# Side-chain edits to a nanobody modelled against a bS18 alanine acetyltransferase

The starting design is a 123-residue nanobody (VHH) that sets all three CDR loops against strands and adjoining loops of its target, the [ribosomal protein bS18]-alanine N-acetyltransferase from Mediterraneibacter. Every structure and outcome here is a computational prediction, and none comes from an assay.

Target sequence: MEANMENHAEITLRSATAEDLEEIETLERKCFTDPWSLRSLQESLAEKNTGCIVAVRSGNILGYVLYGAVLDECEIYRIAVAKSGRRQRIGALLLKNLEEISKDHQIMRILLDVREKNEGARGFYASMGFSVDGVRKNFYQNPGDHAVLMSKVLK

Starting design: QVQLQESGGGLVQAGGSLRLSCTASGRTFSRYVVGWFRQAPGKDREFVAAISGSGGRTDNAGSVKGRFTISRDNAKNTVYLQMNSLKPEDTAVYYCAAGKPSDSDREEYYDYWGQGTQVTVSS

A model of the two together, with the target as the first chain:
């Protein structure tokens, strides 16, 4: 327990830099059937009002969230957690940090889209206070799937 | 895939008021930022106003600040532009647009556009 607690206590959250993107791309390939390319990650992170939070332990990225904001709303574009980080609640840490940053920037809600068939992720987001707003039919490819639109009202 | 339709344009005297509507298809309209843009003859299209998907925050071009108010009713899938104290220089074709822009005042970030409605302000 003490060694495991020390490893969990060493998890830090910080903004990603361009130097992180190759490791993030590797996570993309491990987590998604339709991963973003390095070029797409670079282009997205260069956009105004886009940010990326990484969760790091011992120099290794355990997860990230890529997001964009305009007016009073924030959209999660990508969120992924390495297998080794799932037992350490890295997803919840990333979302809570994004919520803190969002509140500091007067964001009223956070939005995301998730595959309808991904019941685990939907359950996770519900447990984090996200509610369903609707469904976009046939939004995803490889394989085909609907998107469940979810949001969390902050404050 | 969102289809937008503007209405409410027309001819109005200077100092008068007009209310434009932008009605959308699809139940996910509340997820989009909606903007109004306008284009006078021979000029570039310019930003007028934008409203967040929830309606909680707006942004207005300086030239219309205090005179135009953007609002939305998500139950009706409709965004409104209330235009008060109209001036001849407000004469233009007004377009509504929807998207998820990185900057609300940049037209290149909006994915869906209406056909436009003419507003003419006479002296």
């Amino acid at each position: 327990m003490e060694a495991n607690m020390e490893n969990h206590a060493e998890i830090t959250l910080r903004s990603a830099t361009a130097e992180d993107l190759e490791e993030i791309e590797t996570l993309e390939r491990k987590c998604f059937t339709d991963p973003w390319s390095l070029r797409s990650l670079q282009e997205s992170l260069a956009e105004k009002n886009t940010g990326c939070i990484v969760a790091v332990r011992s120099g290794n990225i355990l997860g990230y969230v890529l997001y964009g904001a305009v007016l009073d709303e924030c959209e999660i574009y990508r969120i992924a957690v390495a297998k080794s980080g799932r037992r350490q609640r890295i997803g919840a840490l990333l979302l809570k940090n994004l919520e803190e940053i969002s509140k500091d920037h007067q964001i009223m809600r956070i939005l995301l889209d998730v595959r309808e068939k991904n019941e685990g992720a939907r359950g996770f987001y519900a447990s984090m206070g996200f509610s369903v707003d609707g469904v976009r039919k046939n939004f995803y490819q490889n394989p085909g799937d609907h998107a469940v639109l979810m949001s969390k009202v902050l404050k | 895939q969102v289809q937008l339709q503007e209405s409410g344009g027309g001819l109005v005297q200077a100092g008068g008021s007009l209310r434009l509507s932008c009605t959308a298809s699809g139940r996910t309209f509340s997820r989009y930022v909606v903007g109004w843009f306008r284009q006078a003859p021979g000029k570039d299209r310019e930003f007028v106003a934008a409203i967040s998907g929830s309606g909680g925050r707006t942004d207005n071009a300086g030239s219309v600040k205090g005179r135009f108010t953007i609002s939305r009713d998500n139950a009706k899938n409709t965004v409104y532009l209330q235009m008060n104290s109209l001036k001849p220089e407000d004469t233009a074709v007004y377009y509504c647009a929807a998207g998820k822009p990185s900057d609300s005042d940049r037209e290149e970030y909006y994915d869906y556009w209406g056909q436009g409605t003419q507003v003419t302000v006479s002296s």

Numbering is sequential along each chain and follows no antibody scheme. CDR1 lies over target Leu111, Asp113, Asp133 and Leu149, while CDR2 follows target Leu71 to Glu73. CDR3 reaches target Glu75 and the loop from Glu47 to Asn49. Each round edits the nanobody and compares the variant with the best design so far.

## 1. Val33→Ile

Val33 in CDR1 rests against target Leu71. With isoleucine here, the variant outperforms the starting design in silico, and the edit is kept. Ile33 touches both Val70 and Leu71 of the target, and binder Lys100 gains a salt bridge to target Asp113. The extra carbon probably covers this hydrophobic patch more fully.

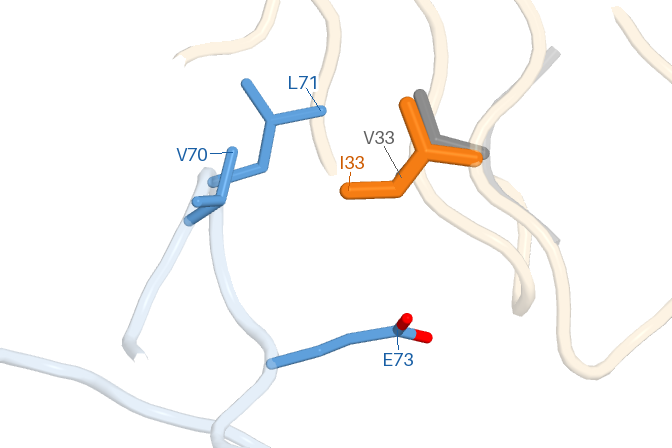
Val33→Ile beside target Val70, Leu71 and Glu73, with the old side chain in gray, the new one in orange and target residues in blue. Throughout, dashed lines are the polar contacts of just the one model drawn; the text goes by what most predictions agree on, which may be fewer bonds.

## 2. Arg31→Lys

Arg31 in CDR1 lies against target Leu111 and Leu149, forms salt bridges with Asp113 and Asp133, and hydrogen-bonds to the backbone of Leu112 and Met150. The lysine variant ranks far lower and is discarded. It cannot be placed reliably on the target. Charge alone seems insufficient, since lysine's single amine cannot match the spread of hydrogen bonds from arginine's flat guanidinium group.

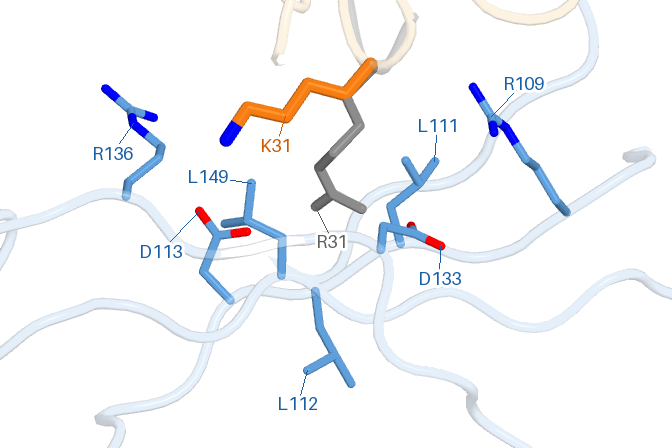
Arg31→Lys, overlaid on the earlier pose, among target Leu111, Asp113, Asp133 and Leu149.

## 3. Tyr32→Asp

Tyr32 in CDR1 only grazes target Arg136. The aspartate variant underperforms in silico, so tyrosine stays. Asp32 makes no lasting contact with the target, and binder Arg27 comes close to the like-charged target Arg136. Binder Thr28 also loses target Leu149, and Arg31 loses its bond to the target's Met150 backbone. The aromatic ring may help hold CDR1 in shape.

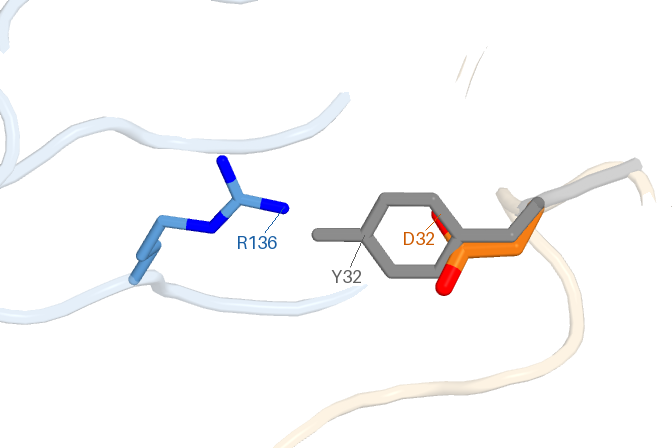
Tyr32→Asp near target Arg136.

## 4. Asp59→Arg

Asp59 in CDR2 makes marginal contact with target Leu71. Reversing its charge gives a design that ranks far lower and is dropped. Arg59 brushes Leu71 just as lightly, so the contacts do not explain the result.

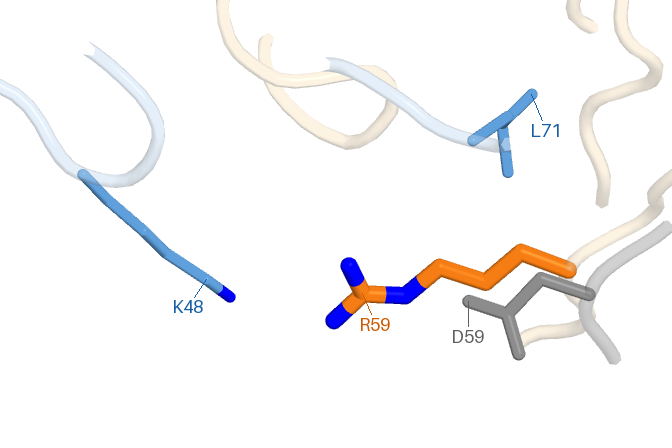
Asp59→Arg with target Lys48 and Leu71.

## 5. Ser104→Lys

Ser104 in CDR3 sits against target Leu71. The lysine variant ranks higher and becomes the best design so far, with Ile33 retained. Lys104 touches target Val70 as well as Leu71 and forms no salt bridge. The gain probably comes from its hydrocarbon stem lying along the patch that Ile33 also covers.

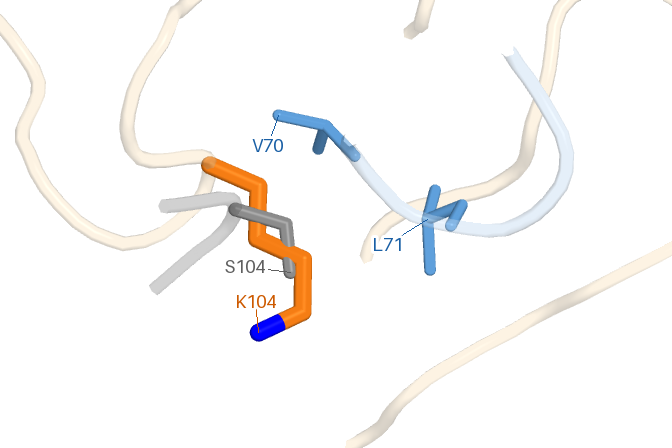
Ser104→Lys beside target Val70 and Leu71.

## 6. Ile33→Pro

Ile33 in CDR1 contacts target Val70 and Leu71. Proline here underperforms by a wide margin in silico, and isoleucine remains. The variant has no dependable pose. Although nonpolar, proline lacks a backbone NH and the branched side chain of valine or isoleucine, so it may both distort the chain and leave the patch uncovered.

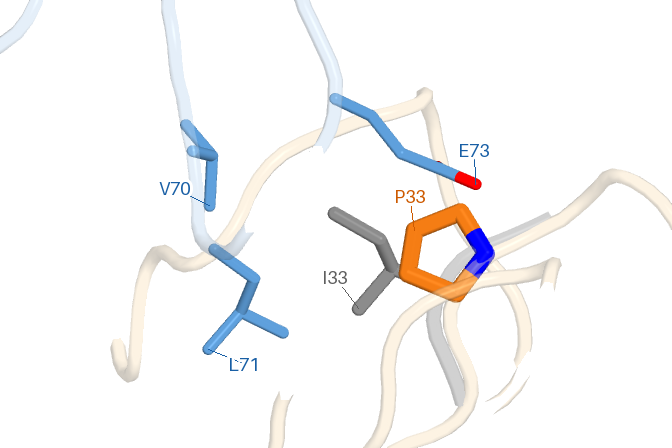
Ile33→Pro, overlaid on the earlier pose, with target Val70, Leu71 and Glu73.

## 7. Arg31→Pro

Arg31 now touches target Leu111 and Leu149, pairs with Asp113 and Asp133, and bonds to the Met150 backbone. The proline variant ranks far lower and is set aside. Its position on the target is uncertain. Proline offers neither charge nor hydrogen-bond donors, and together with the lysine result this suggests that the site depends on the guanidinium group.

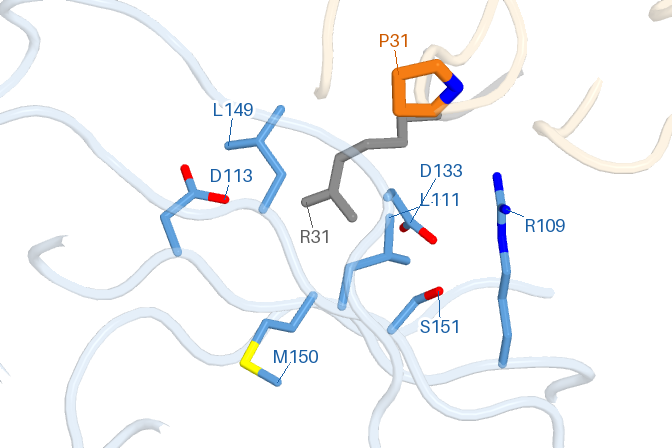
Arg31→Pro, overlaid on the earlier pose, among target Leu111, Asp113, Asp133, Leu149 and Met150.

## 8. Lys100→Arg

Lys100 in CDR3 lies against target Glu75 and forms salt bridges with both Glu75 and Asp113. Arginine outperforms lysine in silico and is carried forward with Ile33 and Lys104. Arg100 keeps the Glu75 contacts but gives up the bridge to Asp113. Its guanidinium may pair better with Glu75, though the contacts alone do not account for the gain.

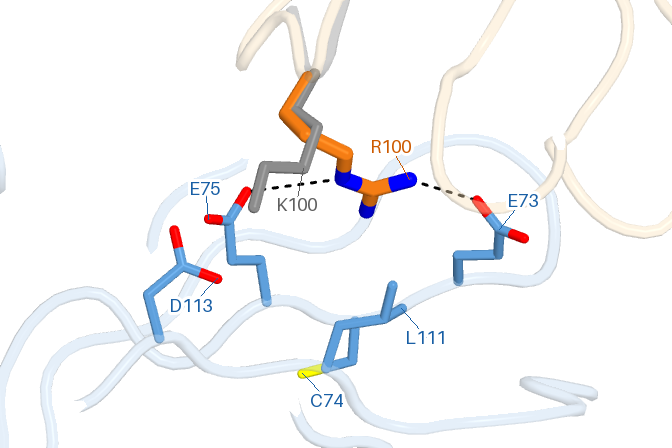
Lys100→Arg near target Glu73, Glu75, Leu111 and Asp113.

## 9. Tyr112→Pro

Binder Tyr112, at the end of CDR3, hydrogen-bonds to target Arg136. With proline the design ranks lower, and the edit is not kept. Pro112 has no consistent target contact, and binder Lys104 loses touch with target Val70. Besides removing a hydrogen bond, the edit probably shifts the loop.

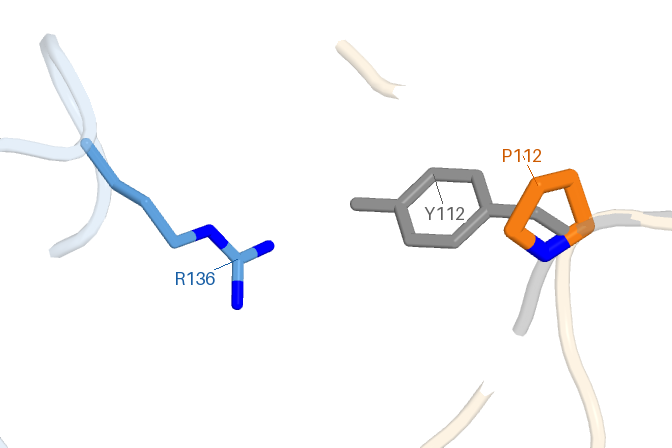
Tyr112→Pro near target Arg136.

## 10. Asp103→Pro

Asp103 in CDR3 forms a salt bridge with target Lys48 in the starting design, but now only skims target Lys48, Asn49 and Val70. The proline variant ranks far lower, so aspartate stays. No reliable pose emerges. Such light contacts explain little, but the aspartate may support the loop's shape or complement the charge of Lys48.

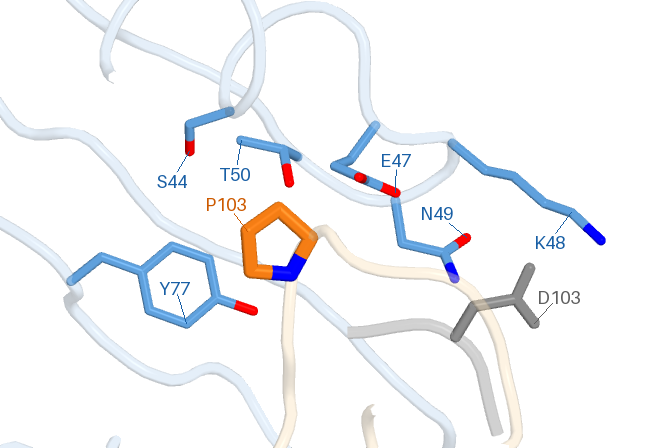
Asp103→Pro, overlaid on the earlier pose, beside target Glu47, Lys48 and Asn49.

## 11. Gly53→Val

The backbone of Gly53 in CDR2 hydrogen-bonds to target Glu73. Valine underperforms heavily in silico and is rejected. The variant cannot be positioned with confidence. A branched side chain probably crowds this close approach or disfavors a backbone turn that glycine allows.

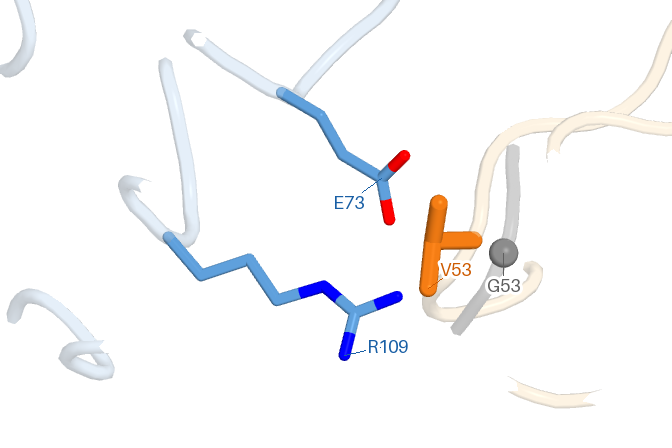
Gly53→Val, overlaid on the earlier pose, with target Glu73 and Arg109.

## 12. Asp103→Leu

Asp103 remains in light contact with target Lys48, Asn49 and Val70. Leucine, similar in shape but nonpolar, ranks far lower and is not adopted. Leu103 just brushes Asn49 and Val70 and no longer reaches Lys48. Since leucine does not restrict the backbone as proline does, the lost carboxylate is a plausible common cause.

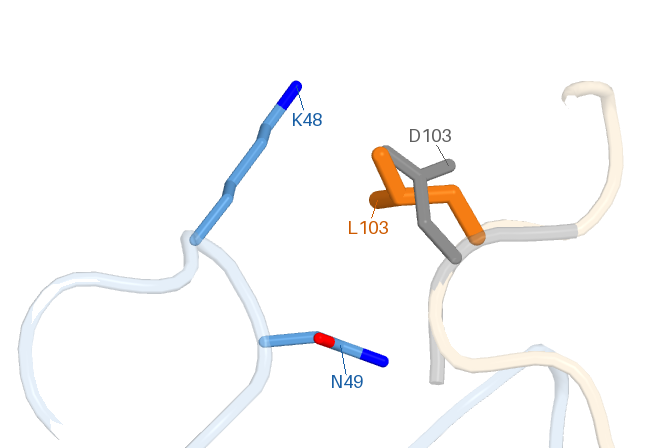
Asp103→Leu beside target Lys48 and Asn49.

## 13. Asp103→His

Histidine places a polar ring where Asp103 grazes target Lys48, Asn49 and Val70. The variant falls far below the best design so far in the ranking and is discarded. His103 gains a hydrogen bond to target Glu47, while binder Lys104 loses target Val70. All three replacements remove the negative charge, which suggests that polarity alone is not enough here.

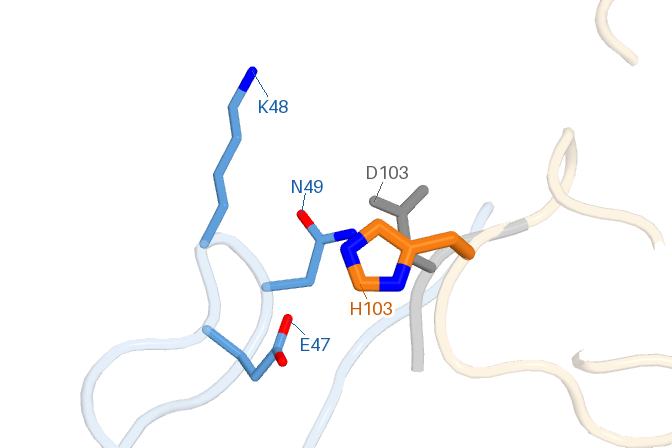
Asp103→His beside target Glu47, Lys48 and Asn49.

## 14. Pro101→Arg

Pro101 in CDR3 has only a glancing contact with target Val70. The arginine variant underperforms by a large margin in silico, and proline is retained. Arg101 reaches target Tyr77, but binder Ser102 loses its backbone bond to target Asn49, and Lys104 leaves target Val70. Binder Arg31 also loses its bond to the target's Met150 backbone. Proline's rigidity probably keeps CDR3 aligned with the surface.

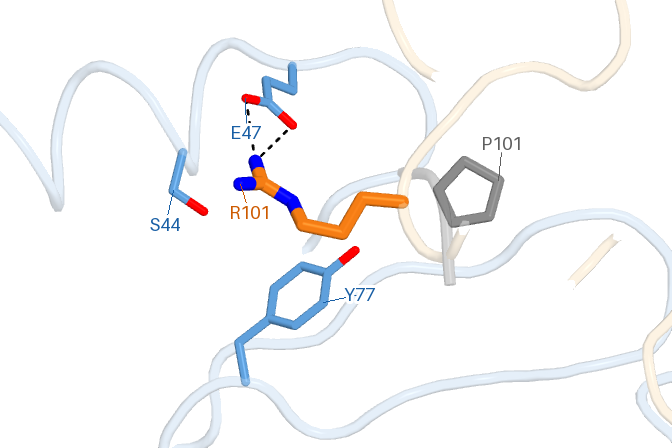
Pro101→Arg with target Ser44, Glu47 and Tyr77.

## 15. Ser52→Tyr

Ser52 in CDR2 nestles against target Leu71 and Glu73 and hydrogen-bonds to Asp72. Tyrosine ranks far lower, so serine stays. The variant finds no convincing placement. Tyrosine keeps a hydroxyl, but its ring is probably too bulky for this space and would hold that group too far out.

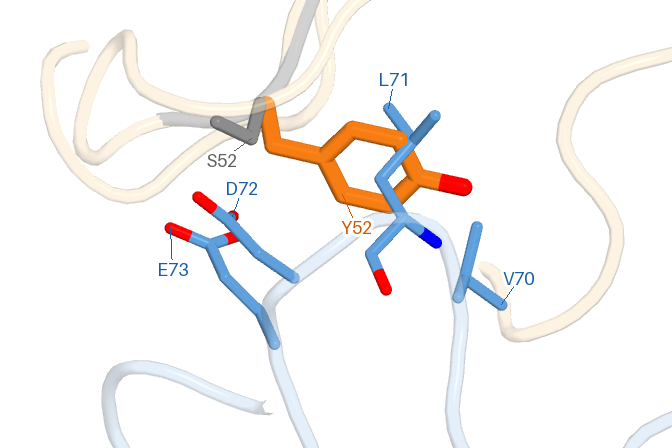
Ser52→Tyr, overlaid on the earlier pose, against target Val70, Leu71, Asp72 and Glu73.

## The final design

The best design overall carries Val33→Ile + Lys100→Arg + Ser104→Lys. It ranks far higher than the starting design, and its interface is predicted with confidence.

Final sequence: QVQLQESGGGLVQAGGSLRLSCTASGRTFSRYIVGWFRQAPGKDREFVAAISGSGGRTDNAGSVKGRFTISRDNAKNTVYLQMNSLKPEDTAVYYCAAGRPSDKDREEYYDYWGQGTQVTVSS

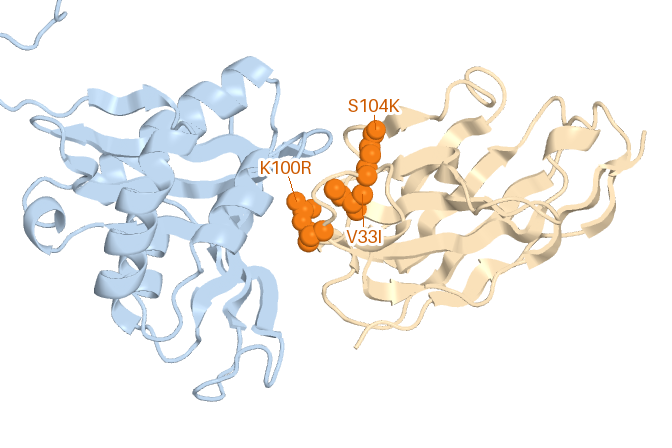
The whole final complex, with the target in pale blue, the binder in pale orange and side chains that differ from the start as orange spheres.

## What this target wants from a binder

The predictions favor arginine at binder position 31, where it joins target Asp113, Asp133 and nearby backbone, and at position 100, facing target Glu75. They also favor side chains with enough hydrocarbon to cover target Val70 and Leu71, here Ile33 and Lys104. In CDR2, the small Ser52 and Gly53 appear to let the loop hydrogen-bond closely to target Asp72 and Glu73. Binder Tyr112 adds a bond to target Arg136.

Light contact does not make a position free to change: binder Tyr32, Asp59, Pro101 and Asp103 are each preferred to every replacement tried. The predictions disfavor bulk at binder positions 52 and 53, loss of the acid at 59 or 103, and proline at 31, 33, 103 or 112. They also disfavor edits that add one contact while disturbing those the loops already make.